# Shaping a nanobody against a phage tail assembly protein

The target is a phage tail assembly protein, or possibly one domain of it. The site combines helices, strands and loops, and mixes acidic side chains with hydrophobic patches and exposed backbone.

Target sequence: MPEKIVKLSRKYEFPGGDPFDEVRLRPPTYKEIFMDGIGEPRETHLVAGQPMVVTHYEAIDRHLINICQSPRYDALSALEAHDAIDVAEAVCDFFMRQPELHKPST

The binder is a nanobody of 118 residues, with variable loops CDR1, CDR2 and CDR3.

Starting sequence: EVQLVESGGGVVQPGGSLRLSCAASGFPFSKFRMYWYRQAAGIERELIATISDYGSATYVDSVKGRFTISRDNSENTMYLQMNSLRAEDTGLYYCARRLGLGAGPDYWGQGTLVTVSS

In silico complex, binder last:
């Protein structure tokens, strides 16, 4: 699975680093997901026949600590809300499964 | 080996309260998100609440305001405080450690029975 580049709405500056207008994320690893217990950041449950989406923002942040390649993780504190949401969505997108890759014997 | 052991179930009148416990061992409990499910007769297990490693809780609508999930990472234990119990809360209550859809084994306890009846 390739890295993801999140293009930001503007150029940001953060002390101790170069200005940046994108965030580069590597895929999470087996160790991070399963052994460290960070897990899947977004789940859909059926509750009384209705879908319920649960987003685990703490898991998103735990993944970002590990997977943010540029800028440094602490520079993400400078992001405005809409850019921060785009980064969070990119983390969740690593866990999106193709229908044909779905486990066939549930 | 991962083990989850539920306790605290019993018989209670409508409007009553129960506190369930889930004792965890065999994994670094403080790193893992934990879940409570329940199973009524003839129905598949359904999520009722989940709690992050840092204590942030999410509830299904049918238990909001009545149930409180919590955890004590120093005791490797998760709790479910159930207040204002109703007949439809009757069922087998399971704790679980899950990491996402089909991404590896889910771990479940044996369940503890809650019966709400007059």
């Amino acid at each position: 699975m390739p890295e993801k580049i999140v293009k930001l709405s503007r150029k940001y500056e953060f002390p101790g680093g170069d200005p940046f207008d994108e965030v580069r994320l590597r895929p999470p690893t087996y160790k991070e997901i399963f052994m460290d217990g960070i897990g899947e950041p977004r789940e859909t449950h059926l509750v009384a026949g209705q879908p319920m989406v649960v987003t685990h923002y703490e898991a998103i942040d735990r993944h970002l600590i590990n997977i943010c390649q540029s800028p440094r993780y602490d520079a993400l504190s400078a992001l405005e809300a809409h850019d921060a949401i785009d980064v969070a969505e990119a983390v969740c997108d690593f866990f999106m499964r193709q229908p044909e890759l779905h486990k066939p014997s549930t | 080996e991962v083990q989850l052991v539920e306790s605290g179930g019993g018989v209670v009148q409508p409007g009553g309260s129960l506190r369930l416990s889930c004792a965890a061992s065999g994994f670094p409990f403080s790193k893992f998100r934990m879940y409570w499910y329940r199973q009524a007769a003839g129905i598949e297990r359904e999520l009722i609440a989940t709690i992050s490693d840092y204590g942030s809780a999410t509830y299904v609508d049918s238990v909001k305001g009545r149930f409180t999930i919590s955890r004590d990472n120093s005791e490797n234990t998760m709790y479910l405080q159930m207040n204002s119990l109703r007949a439809e809360d009757t069922g087998l209550y399971y704790c679980a450690r899950r990491l996402g859809l089909g991404a590896g084994p889910d771990y479940w306890g044996q369940g503890t029975l809650v019966t709400v009846s007059s």

Residues are numbered sequentially along each chain, not by an antibody scheme. Every structure and outcome here is a computer prediction, with nothing measured in the lab. Each trial makes one or more substitutions in the current lead, the best design up to that point.

## CDR2 and the middle of CDR3

Trial 1 makes Y54I in CDR2, where the binder's Tyr54 has no stable contact with the target. The modelled interface improves, and the variant becomes the current lead. Ile54 rests against the target's Glu58, so a compact, branched side chain may fit more easily beside that helix.

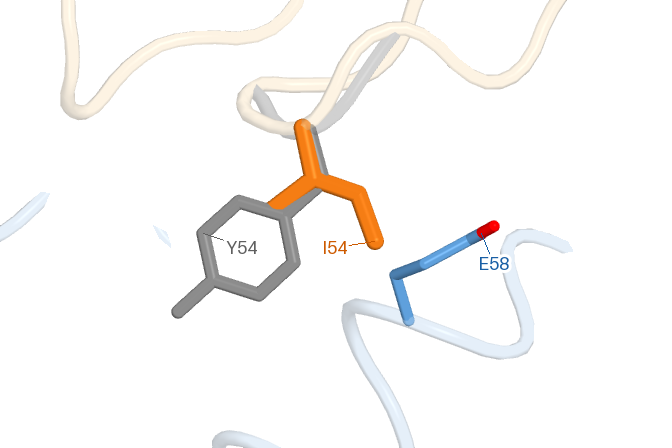
Y54I beside target Glu58, with the old side chain in gray, the new one in orange and the target in blue. Throughout, dashed lines are the polar contacts of just the one model drawn; the description keeps to bonds found in a majority of the models.

Trial 2 is L99T+G100Y in CDR3. The binder's Leu99 lies against target Phe34, Gly37 and Gly39 and forms a backbone-to-backbone hydrogen bond with Glu40, while its neighbour Gly100 only grazes target Glu40 and Glu43. The result is a large predicted loss, with no reliable binding pose. Threonine may be too short and polar to replace leucine, although this pair cannot separate the two effects.

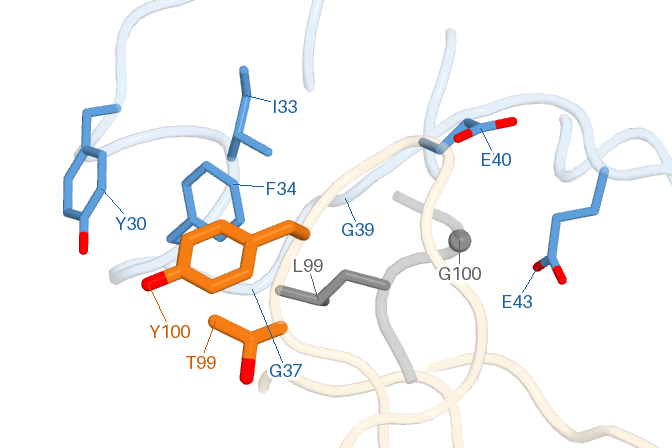
L99T+G100Y overlaid on the lead's pose, with target residues including Phe34, Gly37, Gly39, Glu40 and Glu43.

Trial 3 makes D53P in CDR2, replacing an aspartate that leans on the target's Arg62 and forms a salt bridge with it. The variant comes out behind in the prediction. Pro53 hardly reaches Arg62, and the binder's Arg33 trades its hydrogen bonds to the backbone of target Ile38 and Glu40 for a salt bridge with Glu58. Proline's rigid ring may reshape the loop enough to disturb its neighbours.

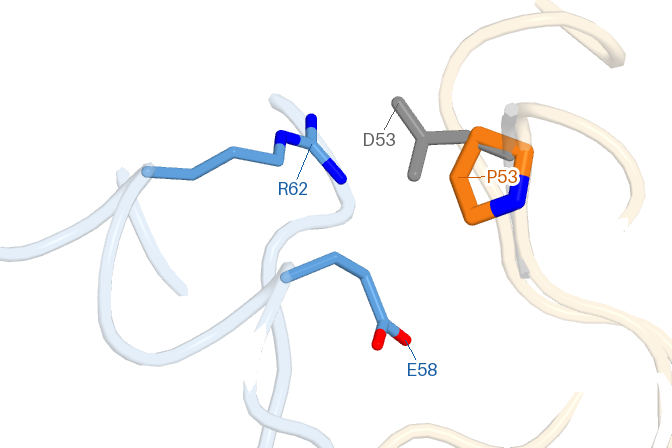
D53P with target Glu58 and Arg62.

Trial 4 takes G100Y alone, at the CDR3 glycine that brushes target Glu40 and Glu43. The modelled interface deteriorates sharply, and the nanobody cannot be placed with confidence. The substitution is therefore costly in this particular sequence even with Leu99 intact, but there are no contacts to show why.

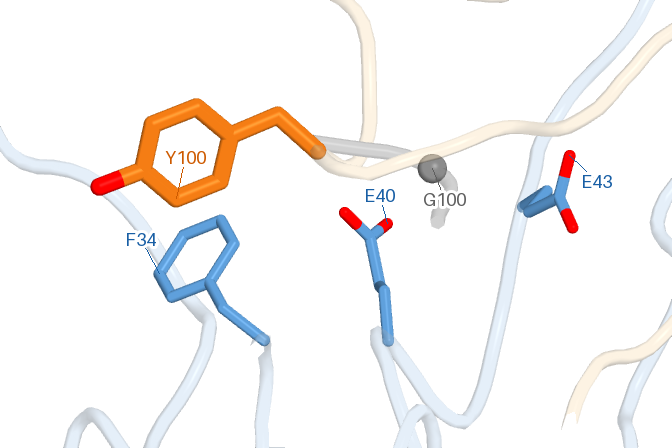
G100Y overlaid on the lead's pose, with target Phe34, Glu40 and Glu43.

## CDR1 beside the target's Met35 and Asp36

Trial 5 is K31D. The binder's Lys31 sits against target Asp36 in a salt bridge, and its backbone hydrogen-bonds to target Arg62. The substitution is predicted to weaken binding greatly, and no dependable pose emerges. A likely cause is that it puts a negative charge next to Asp36, turning attraction into repulsion.

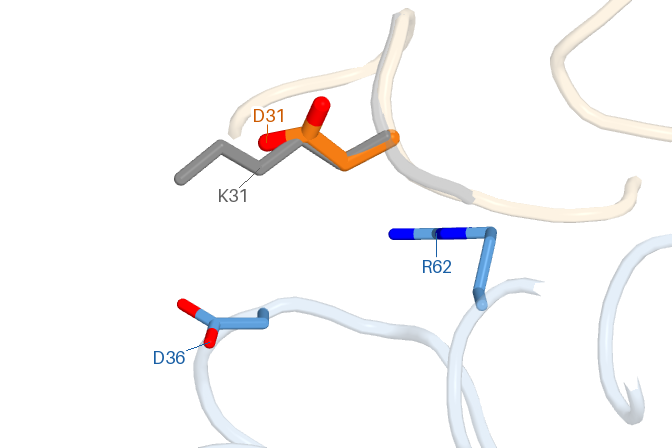
K31D overlaid on the lead's pose, with target Asp36 and Arg62.

Trial 6 makes P28T at a CDR1 proline that only skims the target's Met35. The prediction is essentially unchanged, so the current lead stays. Thr28 makes no lasting contact, which suggests that this position lies at the rim and contributes little.

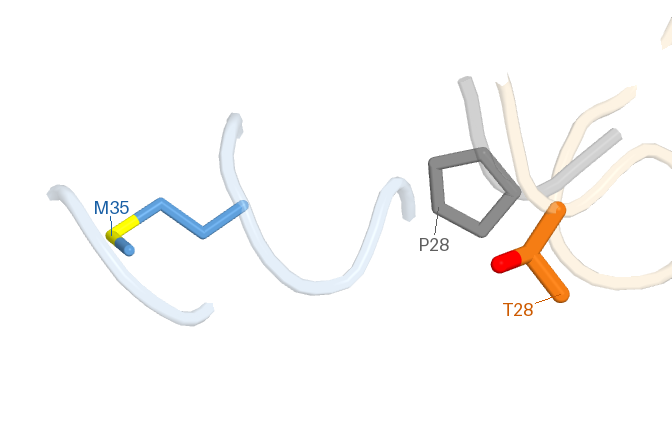
P28T with target Met35.

Trial 7, K31R+I54Y, changes the lysine paired with target Asp36 and the isoleucine resting on target Glu58. It comes out far behind in the prediction. Arg31 still touches Asp36 and keeps the backbone bond to target Arg62, but forms no salt bridge. Tyr54 now touches Glu58, and the binder's Thr58 meets target Val54. Undoing the first trial's gain and losing the charge pair could both contribute.

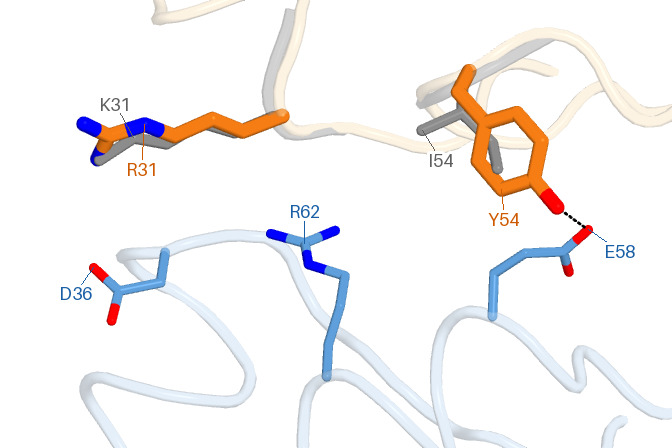
K31R+I54Y with target Asp36, Glu58 and Arg62.

## The CDR3 leucines

Trial 8 makes L101F, at a leucine that in the current lead has only glancing contact with target Glu40. The modelled interface deteriorates. Yet Phe101 lies against target Ile33, Phe34, Glu40 and Phe95, and its backbone hydrogen-bonds to Glu40. These contacts do not explain the loss, a reminder that touching more of the target need not mean fitting it better.

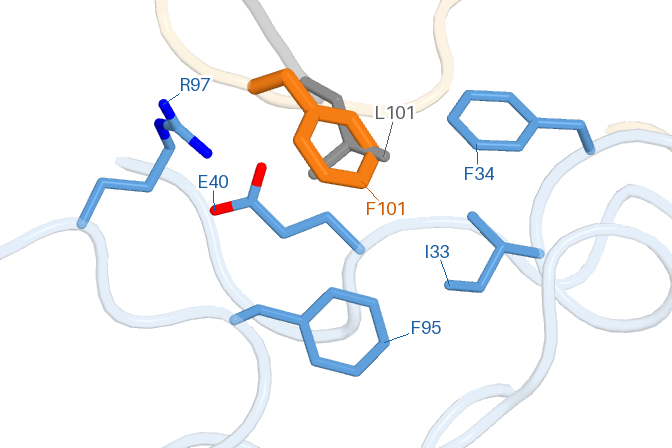
L101F with target Ile33, Phe34, Glu40, Phe95 and Arg97.

Trial 9 is L99S, at the leucine covering target Phe34, Gly37 and Gly39. The predicted loss is large. Ser99 scarcely reaches Phe34, the backbone bond to target Glu40 disappears, and the nanobody shifts. The binder's Lys31 loses its contacts, while its Arg33 and Ser56 pick up target Glu58 and its Thr58 meets target Val54. Glycines leave the target's backbone exposed, and leucine probably has the reach and nonpolar bulk to cover that surface where serine does not.

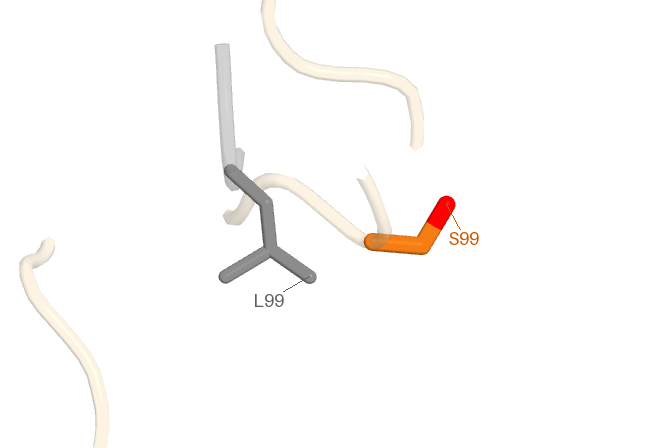
L99S, with the earlier binder overlaid on the variant's pose and no target residues drawn.

## Around the target's Glu43 and Arg62

Trial 10 combines P28M+R33S in CDR1. Pro28 lightly touches target Met35. Arg33 forms a salt bridge with target Glu43, hydrogen-bonds to the backbone of Ile38 and Glu40, and both lies against and hydrogen-bonds to His56. The pair is predicted to weaken binding severely, leaving no trustworthy pose. Since position 28 has already tolerated a change, suspicion falls on the loss of arginine, whose long, charged side chain donates hydrogen bonds in several directions. That effect is not isolated, however.

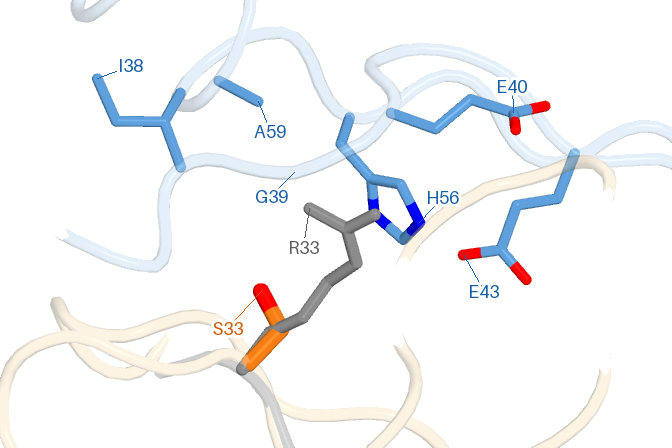
R33S overlaid on the lead's pose, with target residues including Ile38, Glu40, Glu43 and His56.

Trial 11 is Y35F+D53N. In CDR1, Tyr35 touches and hydrogen-bonds to target Glu43, while in CDR2, Asp53 pairs with target Arg62. The modelled interface deteriorates greatly, and the binding pose becomes uncertain. Both substitutions roughly preserve shape, but one removes a hydroxyl and the other a charge. Either polar loss, or both, could be responsible.

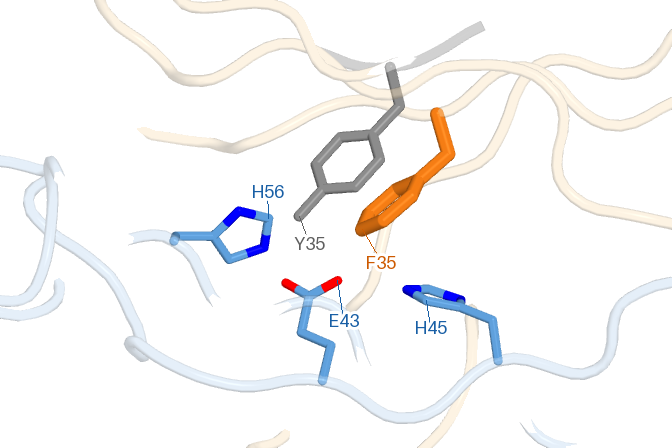
Y35F with target Glu43, His45 and His56.

## Across the loops, from the target's Glu58 to its Phe34

Trial 12, D53Y+G100Y, replaces the aspartate paired with target Arg62 and the glycine that grazes target Glu40 and Glu43. The result is a predicted gain, and both substitutions enter the current lead.

Tyr53 lies against target Glu58 and Arg62. Tyr100 contacts target Phe34, Glu40 and Phe95 and hydrogen-bonds to the backbone of Phe95. Elsewhere, the binder's Leu101 settles against target Glu43 and His45, its Thr58 meets target Val54, and its Lys31 lets go of target Asp36. G100Y alone is a large predicted loss, so its effect depends on position 53. Perhaps the change in CDR2 lets the nanobody sit in a way that accommodates the CDR3 ring.

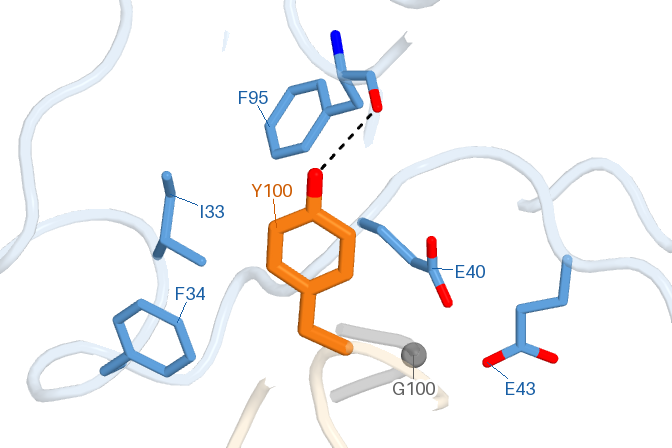
G100Y with target Ile33, Phe34, Glu40, Glu43 and Phe95.

Trial 13 is K31G+L99N. The binder's Lys31 now offers only its backbone bond to target Arg62, while Leu99 still covers target Phe34, Gly37 and Gly39 and bonds to the Glu40 backbone. The variant comes out far behind in the prediction, without a credible pose. A polar asparagine probably suits that surface poorly, as serine does, and glycine may also loosen CDR1.

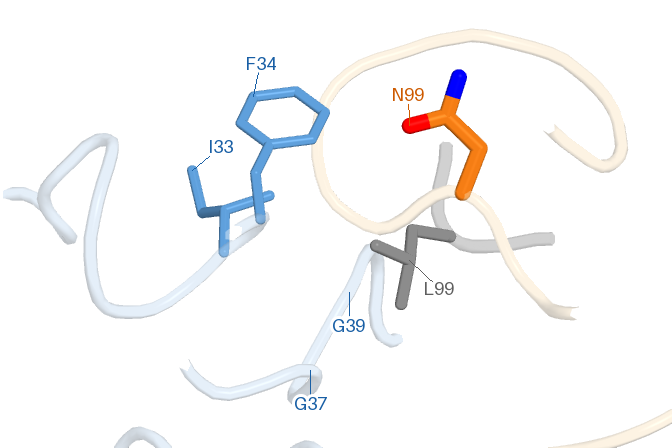
L99N overlaid on the lead's pose, with target Ile33, Phe34, Gly37 and Gly39.

Trial 14, I54R+L99V, changes that same leucine along with the isoleucine against target Glu58. A large predicted loss follows. Arg54 makes little contact with Glu58 despite their opposite charges, and Val99 retains only target Phe34. The binder's Arg33 also loses its bonds to target Ile38, Glu40 and Glu43. Valine's shorter reach suggests that hydrophobicity alone is not enough at position 99, though Arg54 may share the blame.

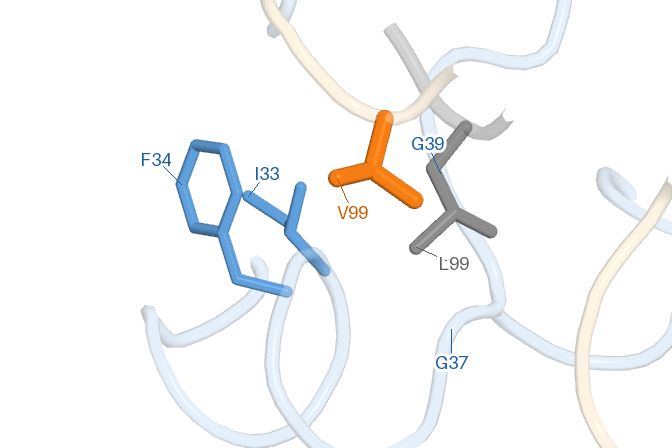
L99V with target Ile33, Phe34, Gly37 and Gly39.

Trial 15 makes R33L+S56D. The binder's Arg33 engages target Ile38, Glu40, Glu43 and His56, and its Ser56 in CDR2 hydrogen-bonds to target Glu58. The modelled interface deteriorates steeply, and no clear placement is found. Both changes are plausible causes: leucine cannot supply arginine's polar bonds, and aspartate brings a negative charge close to Glu58.

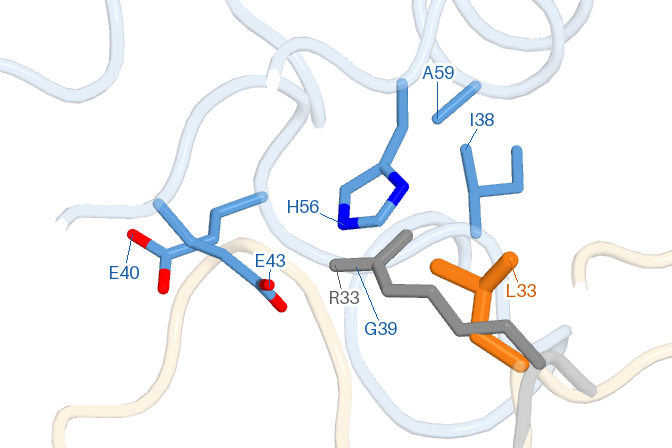
R33L overlaid on the lead's pose, with target residues including Ile38, Glu40, Glu43 and His56.

Trial 16 is Y53T+P105Y. In CDR2, Tyr53 rests on target Glu58 and Arg62, and in CDR3, Pro105 touches target Phe34. The pair is predicted to strengthen binding and is carried into the current lead. Thr53 touches Glu58 and hydrogen-bonds to it, while Tyr105 lies against Phe34. A small hydroxyl donor suits a carboxylate and an aromatic ring suits a phenylalanine, so either could help.

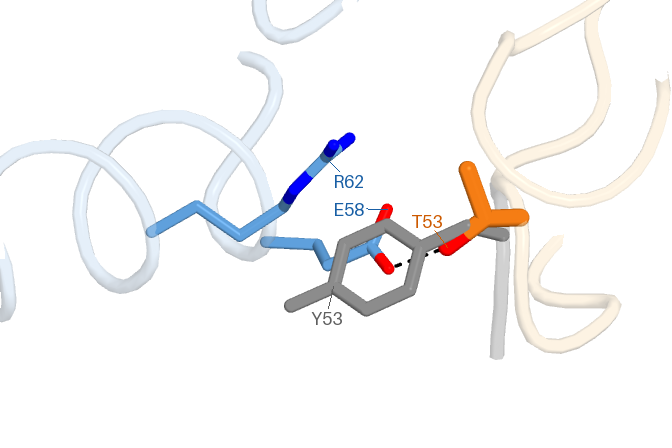
Y53T with target Glu58 and Arg62.

## The aromatic side chains of CDR1 and CDR3

Trial 17 makes F32H+Y35N in CDR1, where Phe32 sits on target Gly37 and Tyr35 touches and hydrogen-bonds to target Glu43. The outcome is a predicted loss. His32 keeps the Gly37 contact, but Asn35 has no stable partner on the target. The binder's Ser52 gains a hydrogen bond to target Glu58, and its Thr58 leaves target Val54. Asparagine is probably too short to reach Glu43, though a cost from histidine cannot be excluded.

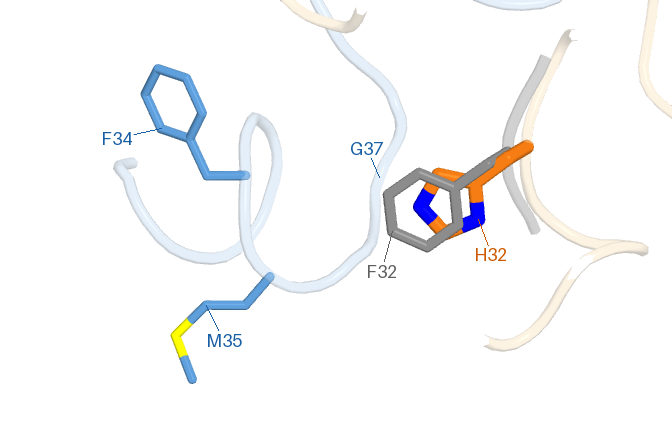
F32H with target Phe34, Met35 and Gly37.

Trial 18, Y100G, removes the CDR3 ring that now contacts target Phe34, Glu40, Phe95 and Arg97. The prediction holds about level, and the current lead keeps its tyrosine. Gly100 only brushes target Glu40 and Glu43, and the binder's Thr58 loses target Val54. Meanwhile, the binder's Leu101 moves from target Glu43 and His45 to Phe34 and Glu40, which may compensate by covering some of the vacated surface.

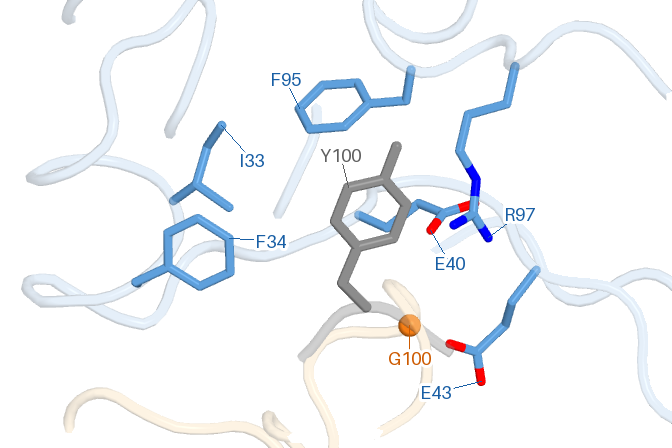
Y100G with target residues including Phe34, Glu40, Phe95 and Arg97.

Trial 19, Y105P, removes another CDR3 ring lying against target Phe34. It is predicted to weaken binding greatly. Pro105 makes no lasting contact, the nanobody shifts, and its Thr53 loses hold of target Glu58. This single substitution shows that Tyr105 matters in the design carrying Thr53, possibly because it steadies the orientation that CDR2 needs to reach Glu58.

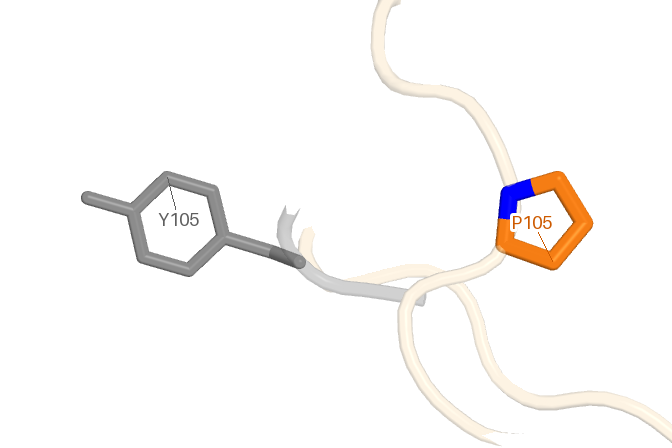
Y105P, with the earlier binder overlaid on the variant's pose and no target residues drawn.

## The whole interface

The best design is the one from trial 16, which differs from the start by D53T+Y54I+G100Y+P105Y. It comes out far ahead of the starting nanobody in the prediction, and its interface is modelled with confidence.

Final sequence: EVQLVESGGGVVQPGGSLRLSCAASGFPFSKFRMYWYRQAAGIERELIATISTIGSATYVDSVKGRFTISRDNSENTMYLQMNSLRAEDTGLYYCARRLYLGAGYDYWGQGTLVTVSS

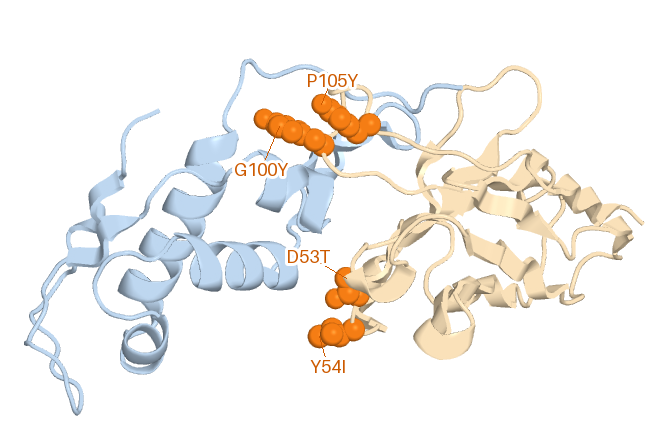
The final complex, with the target in pale blue, the binder in pale orange and the side chains that differ from the start as orange spheres.

The predictions favor a binder with a polar centre beside a hydrophobic patch. At binder position 33, they favor an arginine that links the target's Glu43, His56 and the backbone of Ile38 and Glu40, supported by a tyrosine at 35 that also bonds to Glu43. The evidence for both comes from paired substitutions. At 99, they favor leucine, which covers target Phe34, Gly37 and Gly39 while its backbone bonds to Glu40. Every variant with a shorter or more polar residue there falls far behind.

Around that centre, the predictions favor a tyrosine at 105 against target Phe34, together with a threonine at 53 bonding to target Glu58. Isoleucine is preferred to tyrosine at 54, although it has no steady contact in the final model, and leucine is preferred to phenylalanine at 101. The binder's framework adds hydrophobic contacts, with Leu47 on target His45 and Val60 on target Val47 and Met52, though neither position is tested. Position 28 accepts threonine, and the final design fares about equally with tyrosine or glycine at 100.

The changes to avoid are a negative charge at binder position 31, and possibly at 56, where it faces the target's acidic residues, and proline at 53 or, alongside Thr53, at 105. Above all, the predictions favor choosing CDR2 and CDR3 together, since a side chain that is costly in one sequence can be accommodated once the other loop changes.